Reshaping a minibinder for an archaeal HTH-type transcriptional regulator

A methionine near the end of the target chain lies against two of the binder's helices at once, its flexible, nonpolar side chain surrounded by theirs. The target is a helix-turn-helix (HTH) transcriptional regulator from an archaeon, and the binder has 82 residues in three helices. Every structure and outcome here is a computational prediction, not a measurement.

Target sequence: MKMESIESEFTKFCITSGKGYGLDSLSSKLFSIIYLESSEIALDQLAKITGYSLASVSNKMRLLESFGMVQRIKKPGSKKVFYYMEKDVIKLTKMHFEKIIQAEIEPAKQMMPELITKFKTKKLNKKDKTKLGIIKNYYKQMLGVEEIMIDMIQKLDKLK

Starting binder: SQKEIMLELVDNLFELLDIIAEMAEQAGDEESAESVSRLEERLSELQDEIREASSEEEEDVDTGILLPPIWAAGMILQSVLN

The two are predicted to dock like this:
């Protein structure tokens, strides 16, 4: 009886676990491949390994990147796209929060104060005052989320 | 202590989830609000497990049990912000 490879068994585990997070089978398979890879891996190599189109694999890698699960690496002088996954799961978890802050919260912090200030000094009707209040509340919620996430990142640094 | 840090992270998670739930309700995002509720139930169970864990081996508490809830909270937040 042939033993199944470590890679095959890990892929099965990742697919099963990924379903619980709403992750499709290809995304989970890509996760498993790149997690077991000791160095960065080229996008076209991932397509070759999985047998899926470059477009499909590219779309899934962008999804994983948006979660902070993988890092896109650009090498000077190369047209190839490479990906790497951090192997320290605590560090990878911190990167998840850092990605959310960078991608969602930082853009709002650059835009919303100017919007709020622009309309604060104007005579507004009741509807517009209510809308401004909603925007102010949303901005405060984003700052609260960021503060808690930064605090959690610092505490994760203290875990062994 | 590791247990102390883990319990502080649990407190942070509850605070974070409270805000995410408010944002989901304000947006009419019932699916995300339900996801937060389920995660809060699981988090309460983990909190009890951490409090009761290893009176004899406190330093060997599995810190990894909090990583899935942290990931889940972040993914719900990403969904609510989009």
């Amino acid at each position: 009886m042939k033993m199944e490879s470590i890679e095959s068994e890990f892929t099965k585990f990742c697919i099963t676990s990924g379903k619980g997070y709403g992750l499709d089978s290809l995304s989970s398979k890509l996760f498993s491949i790149i997690y077991l890879e000791s160095s960065e891996i080229a996008l076209d190599q991932l397509a070759k390994i999985t047998g899926y189109s470059l477009a499909s694999v590219s779309n899934k890698m962008r999804l994983l990147e948006s979660f902070g699960m993988v890092q896109r690496i650009k090498k000077p002088g190369s047209k190839k796209v490479f990906y790497y996954m951090e192997k320290d799961v605590i560090k990878l978890t911190k990167m998840h929060f850092e990605k959310i802050i960078q991608a969602e919260i930082e853009p709002a912090k650059q835009m919303m104060p100017e919007l709020i200030t622009k309309f604060k000094t104007k005579k507004l009707n009741k509807k517009d005052k209510t809308k401004l209040g909603i925007i102010k509340n949303y901005y405060k919620q984003m700052l609260g989320v960021e503060e808690i996430m930064i605090d959690m990142i610092q505490k994760l640094d203290k875990l062994k | 202590s590791q247990k102390e840090i883990m319990l502080e992270l649990v407190d942070n998670l509850f605070e974070l989830l409270d805000i995410i739930a408010e944002m989901a309700e304000q947006a009419g995002d019932e699916e995300s609000a339900e996801s937060v509720s389920r995660l809060e139930e699981r988090l309460s169970e983990l909190q009890d497990e951490i409090r009761e864990a290893s009176s004899e081996e406190e330093e060997d508490v599995d810190t990894g049990i909090l990583l899935p809830p942290i990931w889940a909270a972040g993914m719900i937040l990403q969904s609510v912000l989009n």

That methionine is Met152. The binder's first helix runs along the target from Tyr138 to Leu159, while its third covers target Phe67, Met69, Thr93, His96 and Phe97. Each trial makes several replacements in the binder and is compared with the best design so far.

1. What does p.Leu9Met/p.Thr63Met/p.Ile70Thr do? Result: The design ranks far lower and is dropped. The binder shifts. Its Leu9 rested on target Met152, Lys155 and Leu159, whereas Met9 only grazes Val145. Small, polar Thr70 gives up the hold Ile70 had on target Thr93, Phe97 and Met152, and position 63 moves from Leu159 to Tyr138. Losing nonpolar cover around target Met152 is a plausible cause.

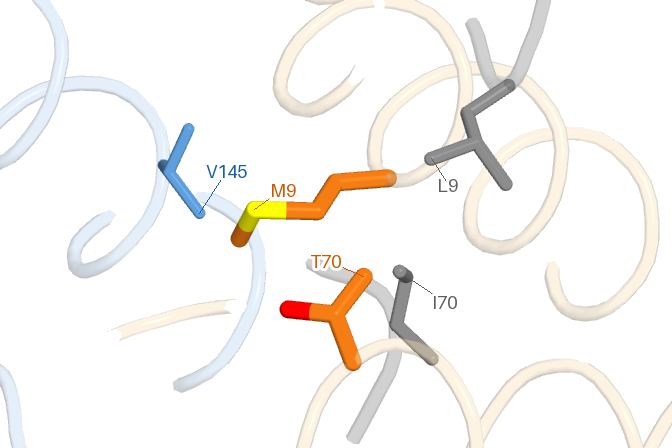
p.Ile70Thr and p.Leu9Met near target Val145, with the old binder overlaid on the new pose, old side chains gray, new ones orange and target residues blue. Each close-up shows one of several predicted models, with close polar atoms joined by dashes; only those that persist from model to model count as bonds in the text.

2. How does p.Ile5Trp/p.Asn12Tyr/p.Pro68Met/p.Trp71Gln fare? Result: It ranks lower and is set aside. Again the pose moves. Binder Met68 finds a patch around target Tyr21 and Phe31, Trp5 reaches Val89 and Ile90, and Tyr12 keeps a hydrogen bond to Asp151. Gln71, however, leaves target Leu92, Thr93 and His96. The new contacts apparently do not repay those lost.

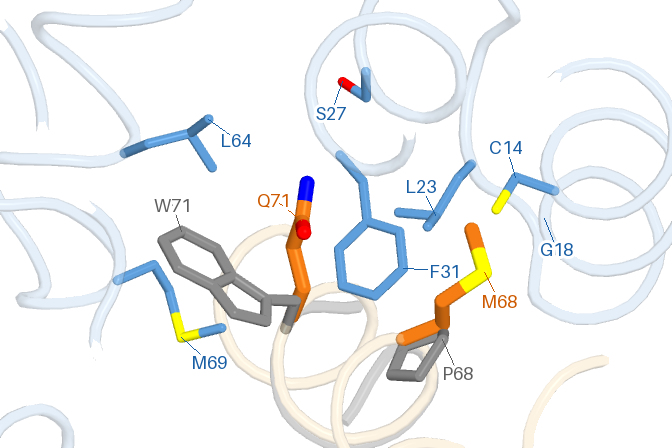
p.Trp71Gln and p.Pro68Met with target Cys14, Leu23, Phe31 and Met69, the old binder overlaid on the new pose.

3. What follows from p.Ser35Arg/p.Pro69Tyr/p.Ile70Met/p.Trp71Met? Result: By the model, it is more likely to bind, and it becomes the best design so far. Binder Met70 keeps the contacts of Ile70 and extends to target Leu156. Met71 stays on target Met69, Thr93 and His96, though without tryptophan's hydrogen bond to Thr93. In the second helix, Arg35 newly reaches target Tyr21 and Gly22, while Tyr69 makes no lasting contact. Longer reach may help, but no single replacement can be credited.

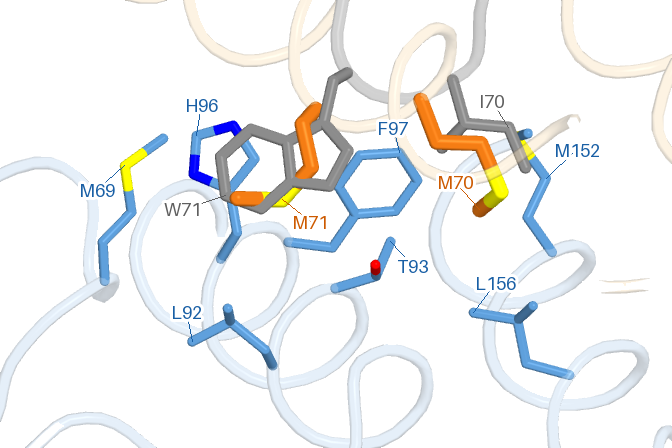
p.Trp71Met and p.Ile70Met among target Met69, Thr93, His96, Phe97, Met152 and Leu156.

4. What happens with p.Met23Leu/p.Gln26Arg/p.Gly74Lys/p.Gln78Met? Result: It ranks far lower and is discarded. Binder Leu23 loses target Tyr138, Arg26 loses the hydrogen bond to Gln141, and Met78 loses both Phe67 and the bond to the Ser66 backbone. Lys74 puts a long, charged chain against target Ile100, where glycine lay near His96 and Phe97, so crowding may contribute.

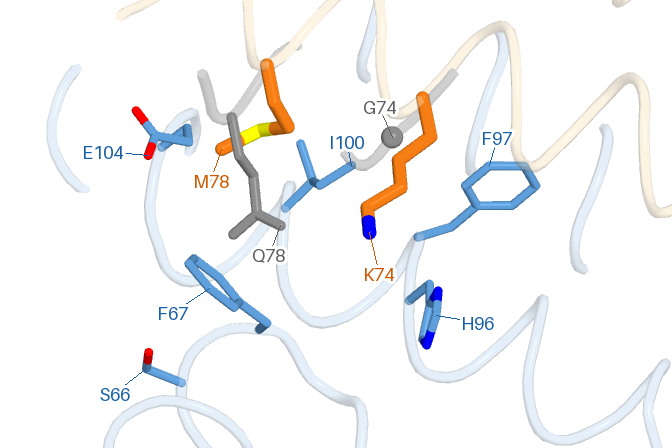
p.Gln78Met and p.Gly74Lys beside target Ser66, Phe67, His96 and Ile100.

5. Where does p.Leu9Trp/p.Glu15Val/p.Glu22Lys lead? Result: The design is far less likely to bind, by the model, and is not kept. Binder Trp9 touches more of the target, adding Leu156 and Leu159, but nearby Gln2 and Ile5 lose contacts at the target's chain end. The large ring may wedge the helices apart. Val15 stays on target Ile148, and Lys22 gives up the hydrogen bond to Gln141.

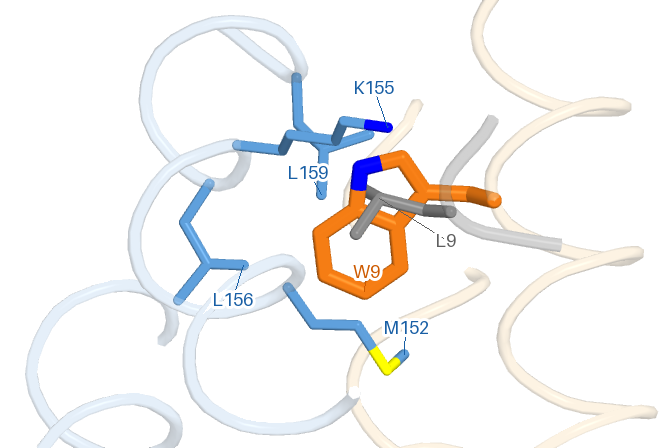
p.Leu9Trp against target Met152, Lys155, Leu156 and Leu159.

6. What about p.Leu9Val/p.Leu13Lys/p.Glu15Ala/p.Gln26Arg? Result: It ranks far lower and is dropped. Binder Val9 trades target Met152 and Lys155 for Leu156, and Lys13 brings a charge alongside nonpolar Met152. Ala15 scarcely reaches target Ile148, Arg26 bonds to Asn137 instead of Gln141, and the binder's third helix loses contact with Ile90 and Phe97. The nonpolar core seems to be disturbed.

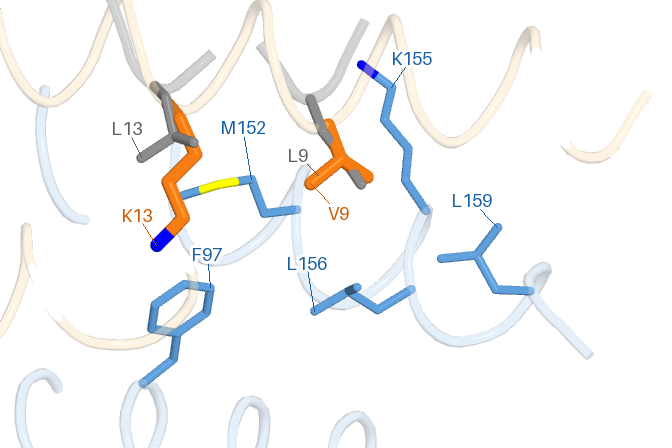
p.Leu9Val and p.Leu13Lys near target Phe97, Met152 and Leu156.

7. How does p.Asn12Asp/p.Gly64Leu/p.Pro68Glu compare? Result: It ranks higher, and all three replacements are carried forward. Binder Asp12 exchanges hydrogen bonds to target Asp151 and Lys155 for a salt bridge, a pairing of opposite charges, with Lys155. Leu64 adds nonpolar contact with target Val89, and Glu68 hydrogen-bonds to Tyr21, which proline hardly touched. Each suits its partner chemically, and any could contribute.

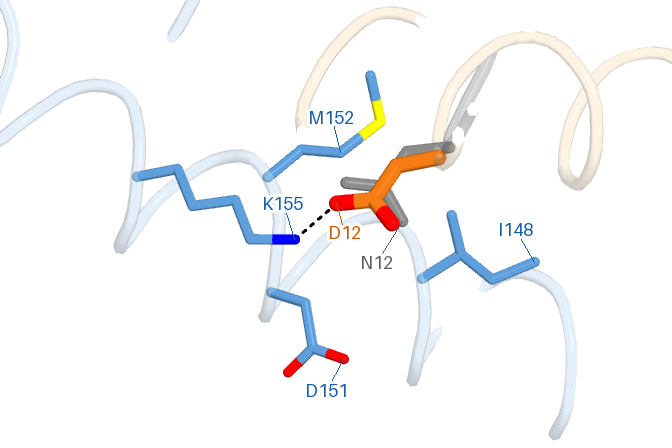
p.Asn12Asp beside target Asp151, Met152 and Lys155.

8. What is the effect of p.Gln26Asn/p.Ser54Arg/p.Leu81Val? Result: The ranking is about level, so the best design so far stands. Shorter Asn26 loses the binder's hydrogen bond from that position to target Gln141, and Val81 lets go of Tyr138 while keeping Glu104. Loop position 54 has no steady contact either way. These edge contacts appear dispensable.

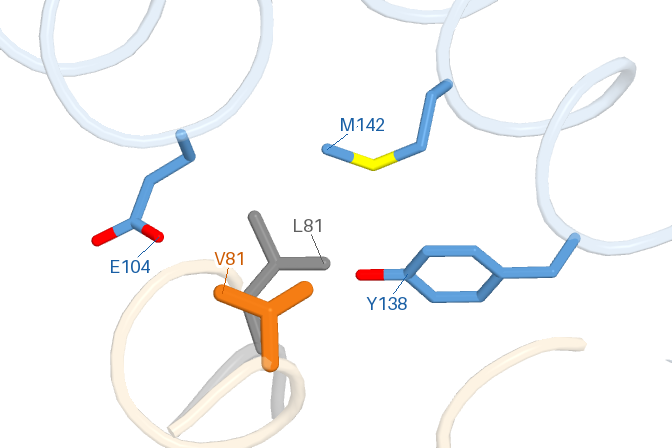
p.Leu81Val near target Glu104, Tyr138 and Met142.

9. What comes of p.Ile5Thr/p.Asp12Asn/p.Arg35Asp/p.Met71His? Result: This design ranks lower and is set aside. Binder His71 gains hydrogen bonds to target Thr93 and His96. Meanwhile Thr5 loses target Lys158, Asn12 gives up the Lys155 salt bridge for hydrogen bonds, and Asp35 largely withdraws from Gly20 and Tyr21. Added hydrogen bonds need not help, perhaps because polar groups must shed water to form them.

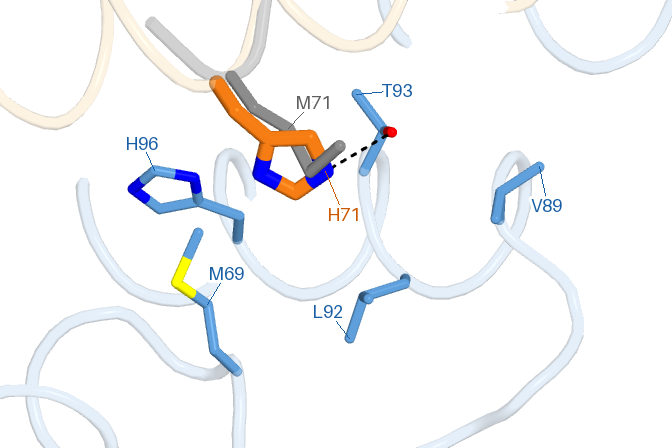
p.Met71His among target Met69, Leu92, Thr93 and His96.

10. How does the design respond to p.Glu15Leu/p.Glu68Asp/p.Ala72Met? Result: By the model, it is less likely to bind, and it is dropped. Binder Leu15 only brushes target Ile148, as glutamate did, and Asp68 still bonds to Tyr21. Met72 spreads onto target Gly20, while Arg35 loses Tyr21 and its bond to Gly20. The larger side chain at 72 may displace the arginine.

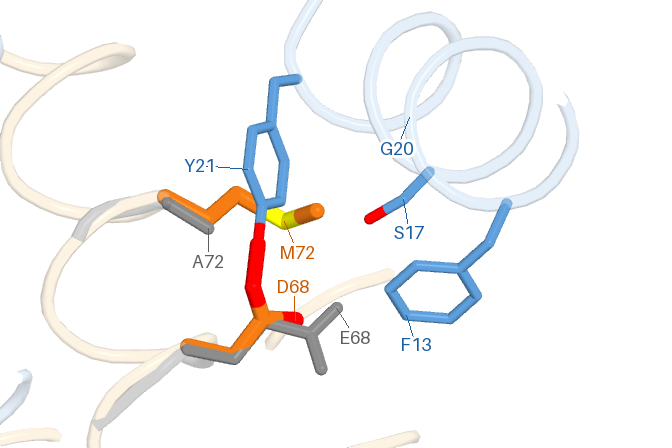
p.Glu68Asp and p.Ala72Met beside target Ser17, Gly20 and Tyr21.

11. What does p.Phe14Ala/p.Gln26Asp/p.Glu68Gly/p.Met75Ile bring? Result: It ranks about the same and is not adopted. Binder Gly68 loses target Tyr21 entirely, which suggests that the glutamate's hydrogen bond is not essential. Ile75 keeps the nonpolar contact with target Phe67 and Met69, and Asp26 bonds to Asn137 as well as Gln141. Position 14 stays clear of the target.

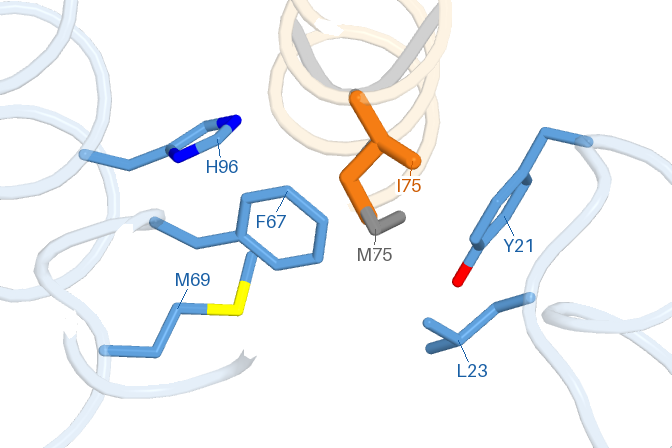
p.Met75Ile with target Tyr21, Phe67, Met69 and His96.

12. What happens with p.Glu8Asp/p.Tyr69Trp/p.Met70Val/p.Gln78His? Result: The ranking hardly moves, and nothing is carried forward. Binder Val70 loses target Leu156 but keeps Thr93, Phe97 and Met152. It resembles the threonine of trial 1 in shape, so nonpolar character may matter more here than length. Asp8 stays on target Lys155, Trp69 settles on Tyr21, and His78 bonds to Ser66.

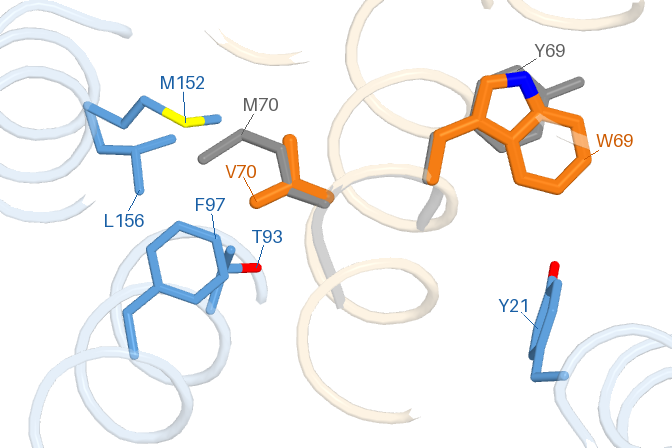
p.Met70Val and p.Tyr69Trp with target Tyr21, Thr93, Phe97 and Met152.

13. How does p.Gln2Asp/p.Leu16Val/p.Glu22Lys/p.Gln78Arg fare? Result: It is about as likely to bind, by the model, and is not kept. Binder Arg78 gains a salt bridge with target Glu104. Asp2 and Lys22 lose hydrogen bonds to target Lys160 and Gln141 respectively, and Val16 moves from Val145 and Met149 to Ile148. Gains and losses may cancel. Since Lys22 is tolerated here, it is unlikely to explain trial 5 alone.

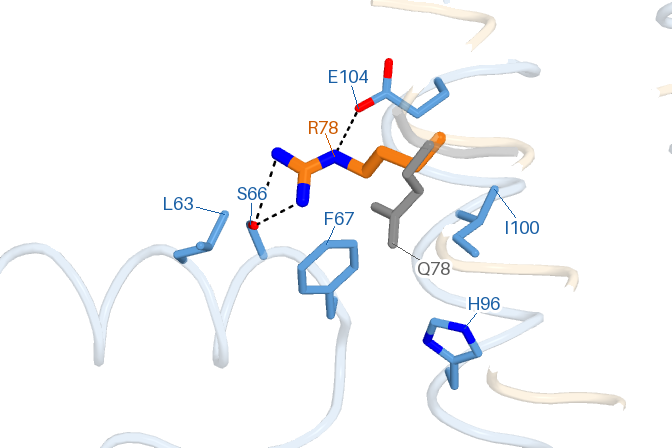
p.Gln78Arg beside target Ser66, Phe67 and Glu104.

14. Where does p.Thr63Gln/p.Ala72Gly/p.Met75Ile/p.Leu81Val lead? Result: It ranks higher and becomes the best design so far. Binder Gln63 rests on target Leu159, which threonine only skimmed, and Gln2 gains contacts from Lys158 to Lys160. Ile75 holds target Tyr21, Phe67 and Met69, while Gly72 eases off Tyr21 and Val81 leaves Tyr138. Ile75 and Val81 each appeared in a level trial, so a better fit at the target's chain end is a possible, unisolated cause.

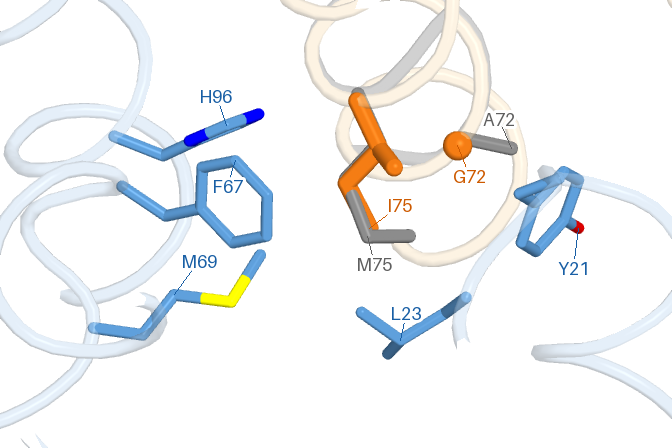
p.Met75Ile and p.Ala72Gly near target Tyr21, Phe67 and Met69.

15. What follows from p.Arg35Asn/p.Ser44Ala/p.Glu68Ser/p.Gln78Val? Result: It ranks about level and is not adopted. The binder loses hydrogen bonds from position 35 to target Lys19, from 68 to Ser17 and Tyr21, and from 78 to Ser66. Asn35 still touches target Gly20, Val78 still covers Phe67 and Ile100, and position 44 remains out of contact. These polar links seem to contribute little.

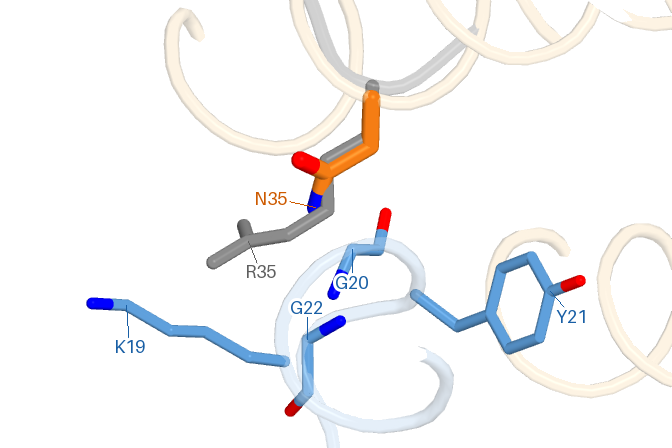
p.Arg35Asn beside target Lys19, Gly20, Tyr21 and Gly22.

16. What is the effect of p.Glu8Tyr/p.Glu22Ile/p.Met23Ala/p.Ile75Glu? Result: The design ranks lower and is dropped. Binder Glu75 places a charge against target Phe67 and loses Tyr21 and Met69, while Ala23 is too short to reach Tyr138. Either loss of nonpolar contact could be responsible. Tyr8 stays on target Lys155, and Ile22 remains at the fringe of Gln141.

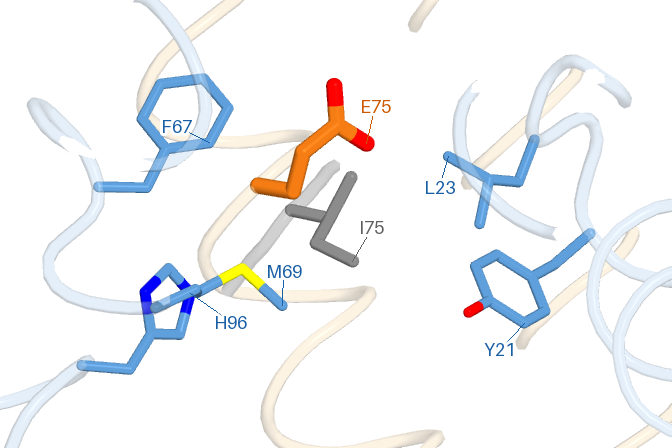
p.Ile75Glu with target Tyr21, Phe67, Met69 and His96.

17. How does p.Glu8Asn/p.Leu9Trp/p.Ile76Arg/p.Leu77Gln compare? Result: By the model, it is far less likely to bind, and it is discarded. The binder takes a different pose. Its Trp9 lands on target Tyr138, away from Met152, Arg76 leaves Tyr21, and neither Asn8 nor Gln77 holds a contact. Bulk at 9 and polar groups in place of nonpolar ones at 76 and 77 probably disfavor the earlier arrangement.

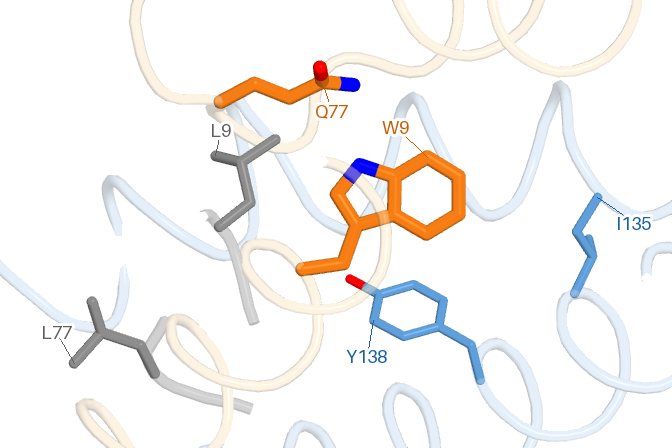
p.Leu9Trp and p.Leu77Gln with target Ile135 and Tyr138, the old binder overlaid on the new pose.

18. What does p.Glu68Leu/p.Ile75Pro/p.Gln78Arg do? Result: It ranks lower and is set aside. Binder Arg78 again pairs with target Glu104, as in level trial 13, which points suspicion at the other replacements. Leu68 swaps hydrogen bonds to target Ser17 and Tyr21 for contact with Phe13 and Phe31. Pro75 loses target Tyr21 and Met69 and, lacking a backbone NH, may distort the third helix.

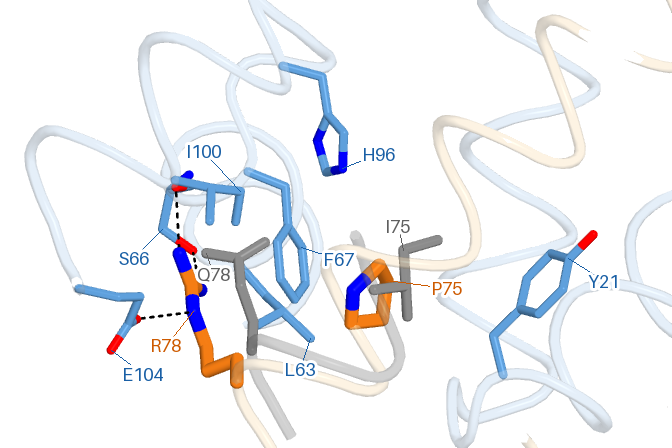
p.Gln78Arg and p.Ile75Pro near target Tyr21, Ser66, Phe67 and Glu104.

The best design overall is that of trial 14, which also carries the replacements from trials 3 and 7. It ranks far higher than the start, and its interface is predicted with confidence.

Final binder: SQKEIMLELVDDLFELLDIIAEMAEQAGDEESAERVSRLEERLSELQDEIREASSEEEEDVDQLILLEYMMGAGIILQSVVN

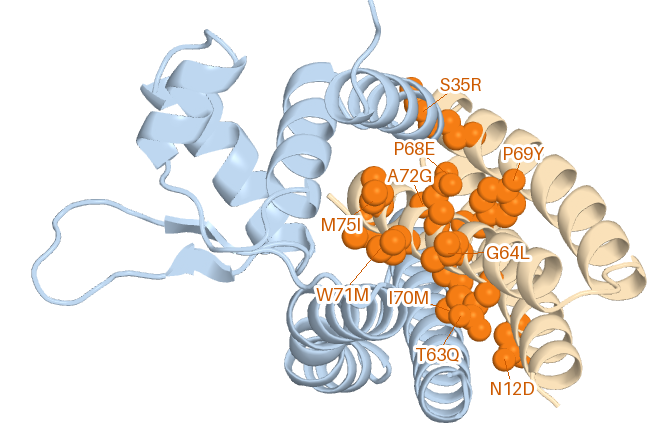
The final complex, with the target pale blue, the binder pale orange and side chains that differ from the start as orange spheres.

What does this target want from a binder? Because replacements came in groups, each preference is an inference. The predictions favor a nonpolar core around target Met152, formed by binder Leu9, Leu13 and a methionine or valine at 70, which also covers target Thr93 and Phe97. Every design that replaces Leu9 ranks far lower. They also favor methionine at 71 against target Met69, Thr93 and His96, isoleucine or methionine at 75 against Phe67, and methionine at 23 against Tyr138.

Around that core, the higher-ranking designs bring in binder Asp12 for target Lys155, Leu64 for Val89 and Gln63 for Leu159. Hydrogen bonds from binder positions 26, 35, 68 and 78 look optional, and a small residue seems to suit 72.

The predictions argue against lysine at binder positions 13 and 74, arginine at 26, polar side chains at 70 and 71, and glutamate or proline at 75. Above all, they favor preserving the nonpolar fit over adding bulk or hydrogen bonds at its expense.